# Mutating a nanobody against a GGDEF domain-containing protein

The target was a GGDEF domain-containing protein from an Actinomycetes bacterium, possibly just one domain of it. The site was mostly helical, with a small contribution from strands.

Target sequence: MKNITEIQNAIYFVNDGETDLLTGSMSPNLFNQFVRRDAELADRNGTKLAIISVKIKINELVPSEILDNQINTITSDVESLLIKLSFQLSKAIRQSDCLARTSKLGFWILVTYENINNLEVLISRILEKTSIPTVINFIPRSGNQTQLSWYENIDNSHFN

Starting nanobody: EVQLVESGGGLVQAGDSLRLSCTASGRTSNIRYMAWFRQAPGKEREFVSVIFWQYLFGDYADSVRGRFSISADSAKNTVYLQMNSLKPEDTAVYYCAVLEGRGGRDPFDPENYDHWGQGTQVTVSS

Backbone model:
Amino acid sequence: MKNITEIQNAIYFVNDGETDLLTGSMSPNLFNQFVRRDAELADRNGTKLAIISVKIKINELVPSEILDNQINTITSDVESLLIKLSFQLSKAIRQSDCLARTSKLGFWILVTYENINNLEVLISRILEKTSIPTVINFIPRSGNQTQLSWYENIDNSHFN
Amino acid sequence: EVQLVESGGGLVQAGDSLRLSCTASGRTSNIRYMAWFRQAPGKEREFVSVIFWQYLFGDYADSVRGRFSISADSAKNTVYLQMNSLKPEDTAVYYCAVLEGRGGRDPFDPENYDHWGQGTQVTVSS
Repeated sequence: MKNITEIQNAIYFVNDGETDLLTGSMSPNLFNQFVRRDAELADRNGTKLAIISVKIKINELVPSEILDNQINTITSDVESLLIKLSFQLSKAIRQSDCLARTSKLGFWILVTYENINNLEVLISRILEKTSIPTVINFIPRSGNQTQLSWYENIDNSHFN
Repeated sequence: EVQLVESGGGLVQAGDSLRLSCTASGRTSNIRYMAWFRQAPGKEREFVSVIFWQYLFGDYADSVRGRFSISADSAKNTVYLQMNSLKPEDTAVYYCAVLEGRGGRDPFDPENYDHWGQGTQVTVSS
């Protein structure tokens, strides 16, 4: 009898410094550079930034009981859903938005917005364009918040 | 338990570069931050650089920003500190440290770190 933690441990999560090798989305390294640049610009020109976190609801996709001989098949199925999700997200966001794979089950999207309604429209579009059960959170950047402090807030939101 | 092994220290000339490594072993699944601190003779331990492990995001003390670069190899549980344009004032013992868990503890404060390496000496001659 195996559990979801063993599936998560087996999921492929490797990048070449620029690109996630499973999904083709940005690596964390490249994403961090764009966040730094966009945050510095936002501090100068008043642009509003947010990160949208999208994670697969793995509990809704995996049987409650997992046999030892099912691990490889279930892992491969989840990896296929991650590839599909990455593609769907890339179609839902603008070319100026940055999509990165930041965890085994999830993605961060860096966006600019003018008001909360713009952000809500984008989130609705993401929900409409994705067919996979996901948890979506968004964390606006506060004022001139440091990148580390912003990332801490986003990371903490994953476990509430 | 997490064990940390530093390497890469040495004696160099001002203006030279050095690359420090720190490999974590044992129960590494709960690492939130890995950091470098340094201690010069007669001084308190001071923050140098930190990496937010999950996101590979690095940050730096003002005194080293632009000269030092922190990076990681997740497959090897190893963090690196690339130190360029070294100055005599960079002379110190450099320590690797790990902060575990999710408690909102300040990663710039050495008192918040759970595990420490034994240190590696860096000496920069003028």

Numbering runs sequentially along each chain, not by an antibody scheme. All structures and outcomes were computed, and none was confirmed by experiment.

At the start, the binder's CDR2 residues F52, Y55 and F57 lay against a target helix bearing L148, Y151, E152 and D155. From CDR1 and CDR3, binder R32 and R102 formed salt bridges with target D155. Each variant was made from, and compared with, the best design so far, called the incumbent.

## 1. F57V

F57V strengthened predicted binding and became the incumbent. The CDR2 phenylalanine had packed against target N32, Q147, L148 and Y151. Valine kept all but N32, while binder F108 lost touch with target L148. Lost contacts do not explain a gain, though a smaller hydrophobic group may have fitted more easily.

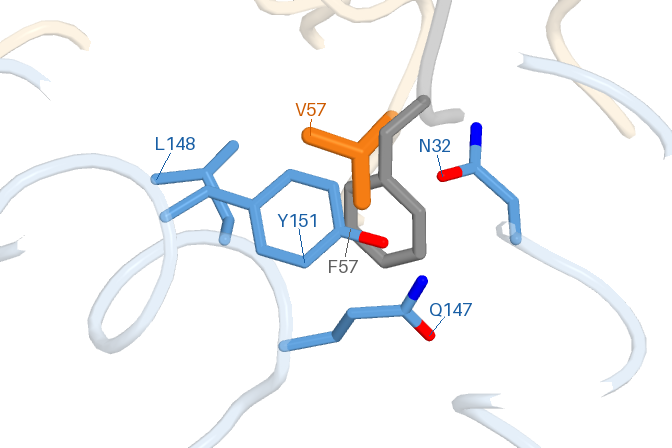
F57V beside target N32, Q147, L148 and Y151, with the old side chain gray, the new one orange and target residues blue. The close-ups each come from a single predicted structure, whose polar contacts are dashed; some don't hold up in repeat predictions, and the text doesn't count them.

## 2. Y33I/Y55N/V57A

Y33I/Y55N/V57A was strongly disfavored by the calculation, which found no reliable pose. Binder Y33 had hydrogen-bonded to target E152, Y55 had packed among target T102, W108, Y151 and D155, and V57 had covered the helix. Every replacement was smaller, so lost packing was a plausible cause, though no single mutation could be blamed.

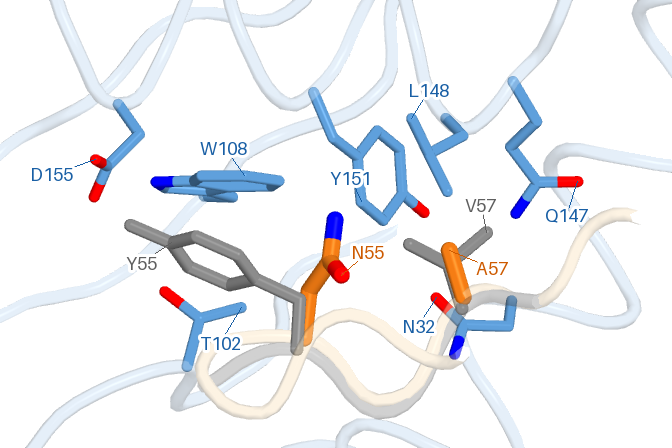
Y55N and V57A laid onto the earlier pose, near target N32, W108, L148, Y151 and D155.

## 3. Y33Q/L56D/P107Y

With Y33Q/L56D/P107Y, predicted binding was much weaker and the binder's placement uncertain. Binder position 33 lost its ring beside target E152. L56, whose backbone had bonded to target N32, became charged, and bulky tyrosine replaced a CDR3 proline that had only grazed E152. These effects could not be separated.

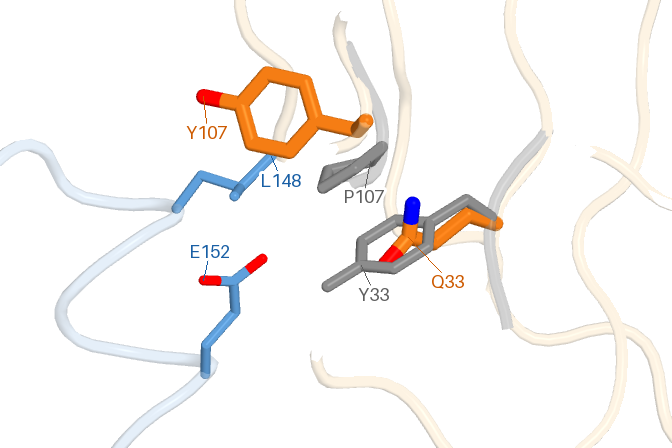
P107Y and Y33Q laid onto the earlier pose, near target L148 and E152.

## 4. V57Q

V57Q weakened predicted binding, and the nanobody adopted a different pose. Valine had rested on target Q147, L148 and Y151, whereas glutamine packed against target P140 and hydrogen-bonded to S142. A polar amide probably suited the original, largely hydrophobic patch less well.

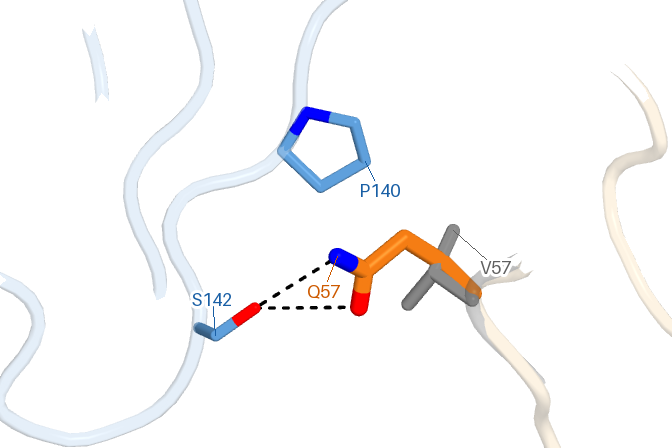
V57Q near target P140 and S142, with the old binder laid onto the new pose.

## 5. Y33F/V57L/D106N

The calculation favored Y33F/V57L/D106N, making it the incumbent. Binder F33 packed against target E152 in place of tyrosine's hydrogen bond, suggesting that the hydroxyl was dispensable. L57 kept valine's contacts and reached target N32, and binder F108 again met target L148. Position 106 had no persistent contact before or after. Leucine may have balanced reach and bulk, but its contribution was not isolated.

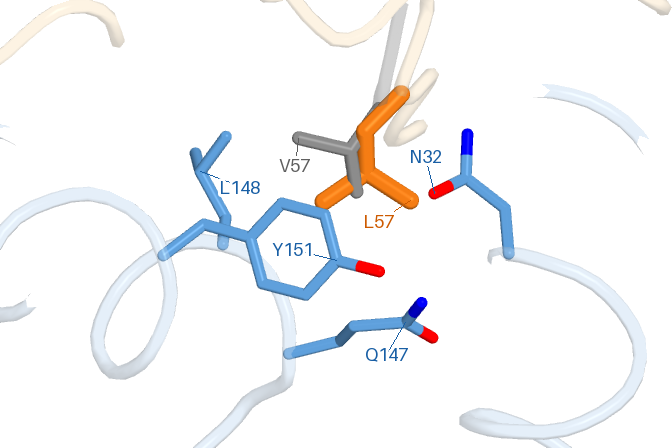
V57L beside target N32, Q147, L148 and Y151.

## 6. E111R

E111R left predicted binding essentially unchanged and was not kept. Neither side chain at this CDR3 position made lasting contact with the target, which probably explained why reversing the charge mattered so little.

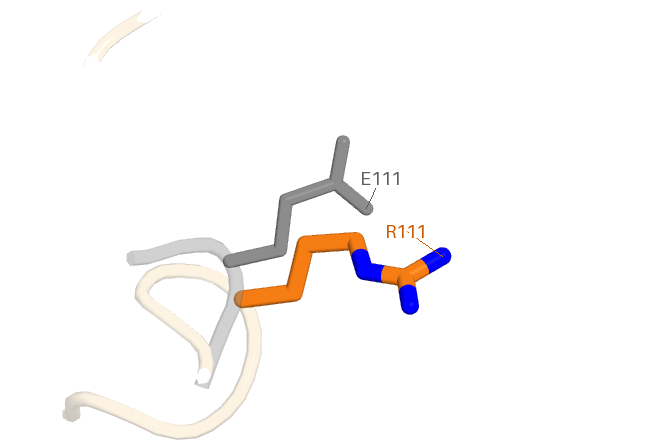
E111R, with no target residue close enough to be drawn.

## 7. R32E/F33H/D59E

R32E/F33H/D59E made predicted binding far weaker, leaving no dependable pose. Binder R32 had formed a salt bridge with target D155 and a hydrogen bond to N156, so glutamate there would likely face repulsion. However, the ring against target E152 also became smaller and more polar, and binder D59, which had brushed target L148, was lengthened.

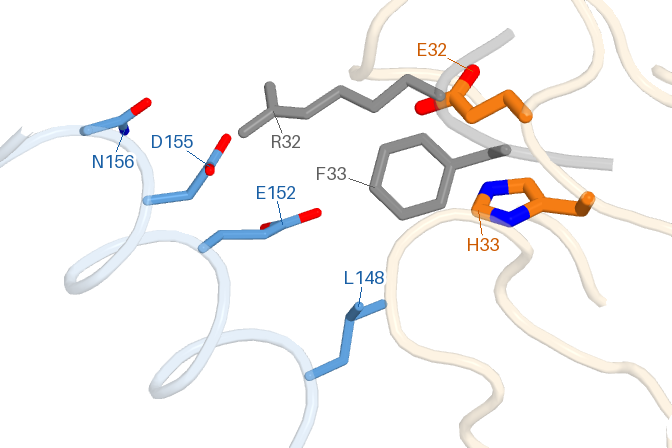
R32E and F33H near target L148, E152, D155 and N156.

## 8. L56F/G103D/F108L

Predicted binding was stronger with L56F/G103D/F108L, which became the incumbent. Binder F56 retained the backbone hydrogen bond to target N32 and added packing against P28. In CDR3, L108 gave up phenylalanine's contact with target L148, and position 103 stayed unengaged. Aromatic rings pack well on proline, making L56F a plausible but unproven source of the gain.

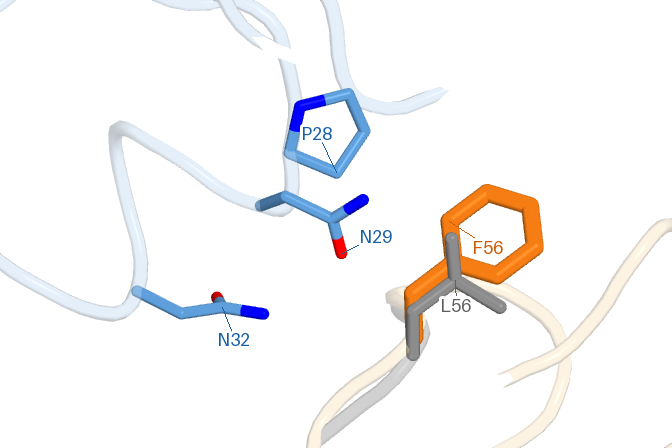
L56F beside target P28, N29 and N32.

## 9. F52L/G58P/R102I

F52L/G58P/R102I was heavily disfavored, and the model could not place it with confidence. Binder F52 had spanned target L148, Y151, E152 and D155, a broad surface for leucine to cover. Isoleucine could not reproduce binder R102's salt bridge to D155. G58 had no regular target contact, but proline might have distorted CDR2.

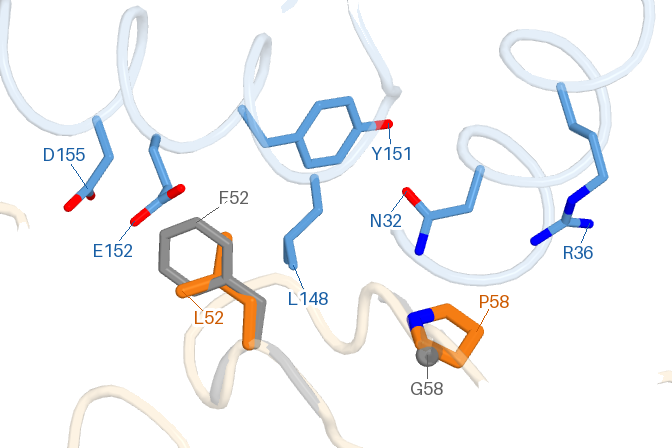
F52L and G58P laid onto the earlier pose, near target N32, L148, Y151, E152 and D155.

## 10. R32K/F33L/F52I

Predicted binding fell sharply with R32K/F33L/F52I, and no convincing pose emerged. Lysine preserved the positive charge facing target D155, though not arginine's hydrogen-bonding geometry. The binder also lost the rings of F33 and F52, both of which had lain against target E152. Keeping charge and hydrophobicity was apparently insufficient when the shapes changed together.

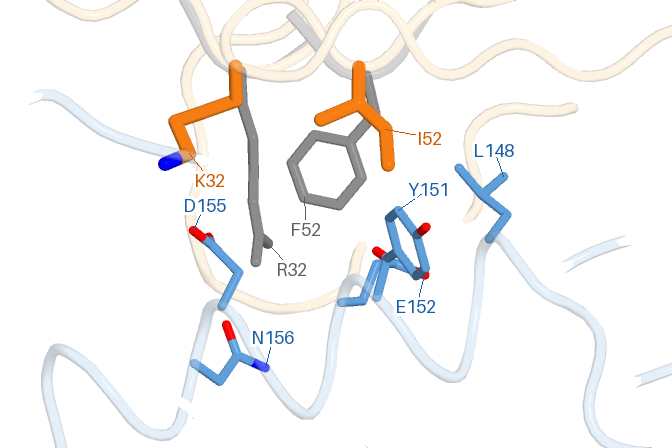
F52I and R32K laid onto the earlier pose, near target L148, Y151, E152, D155 and N156.

## 11. Q54H/R102F/P107D

The calculation strongly disfavored Q54H/R102F/P107D. Binder H54 only skimmed target T102, losing glutamine's hydrogen bond to its backbone. Binder F102 still packed on target F159 but lacked the salt bridge to D155, and D107 brought negative charge close to target E152. Together these suggested a poorer polar match to an acidic helix.

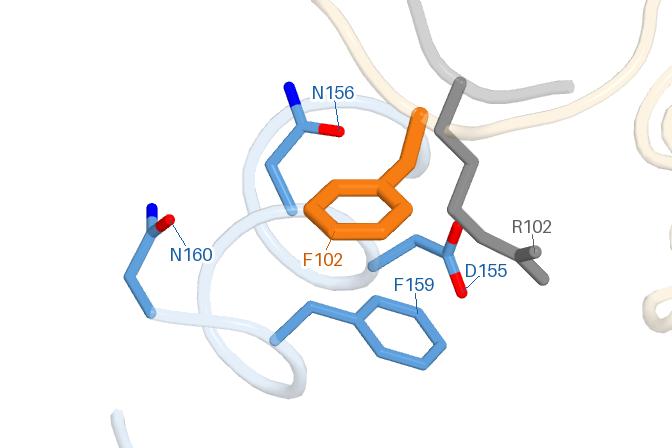
R102F near target D155, N156, F159 and N160.

## 12. F33V

F33V alone greatly weakened predicted binding and left the pose unresolved. Phenylalanine had packed against target E152, and short, branched valine probably could not fill that space. Since both tyrosine and phenylalanine had been accommodated, a large ring seemed to matter more than hydrophobicity alone.

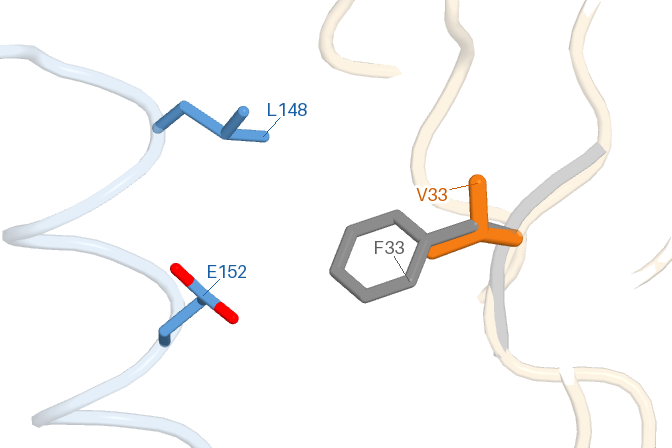
F33V laid onto the earlier pose, near target L148 and E152.

## 13. F33V/F52W/Q54D

F33V/F52W/Q54D also gave far weaker predicted binding, with no trustworthy pose. Tryptophan might have crowded the target helix around Y151, and aspartate lacked the amide with which binder Q54 had bonded to target T102. Because F33V was so damaging by itself, little could be learned about either.

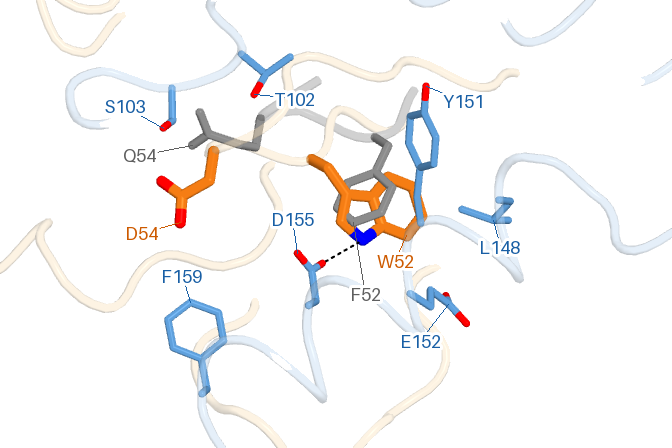
F52W and Q54D near target T102, S103, L148, Y151, E152 and D155.

## 14. Q54Y/F56I/P107M

Q54Y/F56I/P107M was strongly disfavored in the calculation. Binder Y54 traded the hydrogen bond to target T102 for packing on F13, S103, K104 and F159. I56 kept its backbone bond to target N32 but packed on N29 instead of P28, and M107 leaned on target L148.

Elsewhere, binder R27 gained a salt bridge to target E6, and binder R32 and S74 bonded to the target backbone at E152 and N15, respectively. Binder L57 lost target N32. The added contacts did not account for the outcome; perhaps they came at the expense of the original fit.

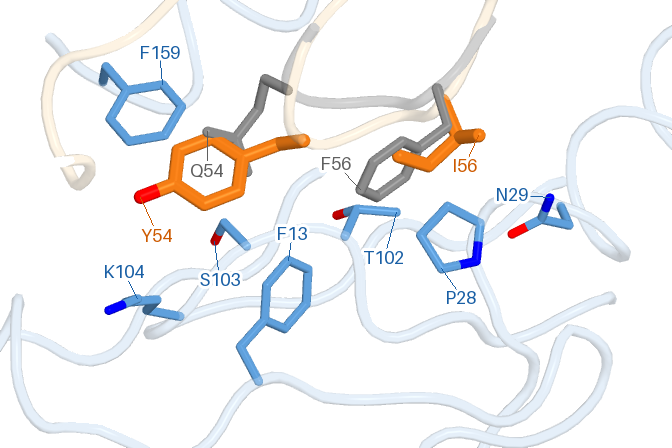
Q54Y and F56I near target F13, P28, N29, T102, S103, K104 and F159.

## 15. Y55H

Y55H made predicted binding much weaker. Histidine retained the hydrogen bonds to target N32 and D155 and the packing on W108, Y151 and D155. It no longer packed on target T102, however, and binder Q54 lost its bond to that residue's backbone. Tyrosine's larger ring probably secured this side of the interface.

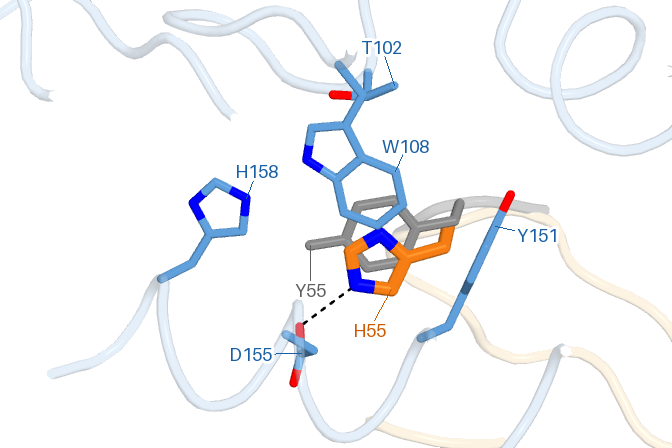
Y55H near target T102, W108, Y151, D155 and H158.

## 16. Y55T

With Y55T, predicted binding dropped steeply and no pose could be assigned reliably. Threonine had a hydroxyl, but presumably lacked both the reach to target D155 and the flat surface that tyrosine had presented to W108 and Y151.

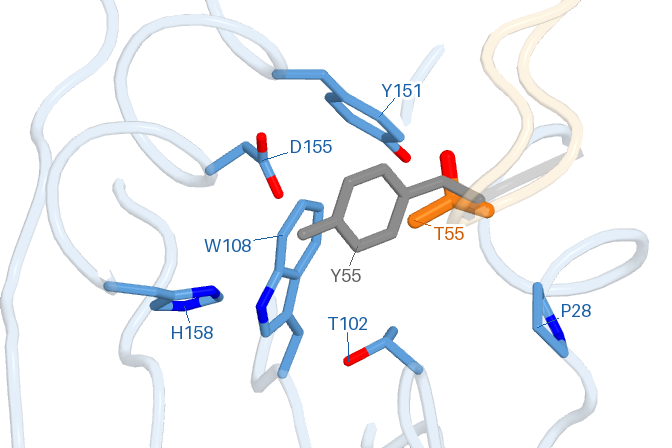
Y55T laid onto the earlier pose, near target T102, W108, Y151 and D155.

## 17. Y55D

Y55D was heavily disfavored by the calculation and yielded no credible pose. Aspartate removed the ring and would have placed negative charge near target D155. Since uncharged threonine had also fared badly, the loss of tyrosine's size and packing was probably explanation enough.

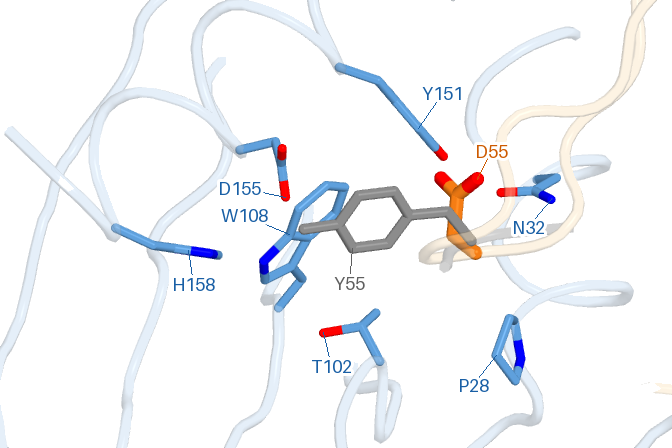
Y55D laid onto the earlier pose, near target N32, T102, W108, Y151 and D155.

## What the predictions favored

The best design was variant 8, which carried Y33F/L56F/F57L/G103D/D106N/F108L relative to the start. Its predicted binding was far stronger than the starting nanobody's, and its interface was modelled with confidence.

Final sequence: EVQLVESGGGLVQAGDSLRLSCTASGRTSNIRFMAWFRQAPGKEREFVSVIFWQYFLGDYADSVRGRFSISADSAKNTVYLQMNSLKPEDTAVYYCAVLEGRDGRNPLDPENYDHWGQGTQVTVSS

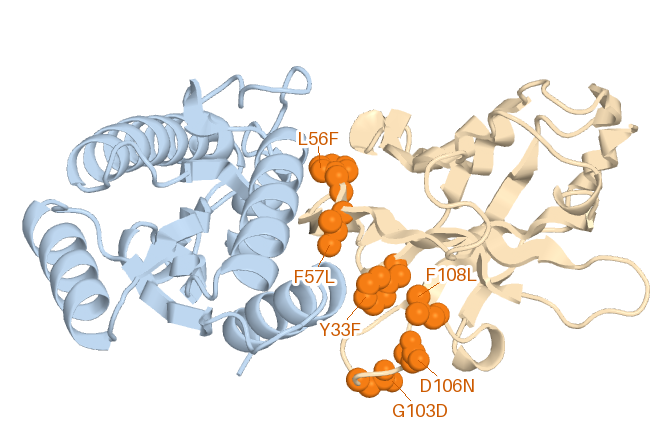
The final complex, with the target pale blue, the binder pale orange and side chains that differ from the start as orange spheres.

The predictions favored hydrophobic and aromatic side chains against the target helix. Single mutations gave the clearest evidence: tyrosine at binder position 55 among target T102, W108, Y151 and D155, a large ring at 33 against E152, and an aliphatic residue at 57 over L148 and Y151.

Other preferences rested on combined mutations and were less certain. These were binder F52 across the helix, F56 on target P28 with its backbone bonded to N32, Q54 bonded to the backbone of target T102, and arginines at 32 and 102 paired with target D155.

The calculations argued against shrinking the rings at binder positions 33 and 55 or making 57 polar. More tentatively, they disfavored removing the arginines' positive charge or placing acidic side chains near target E152 and D155.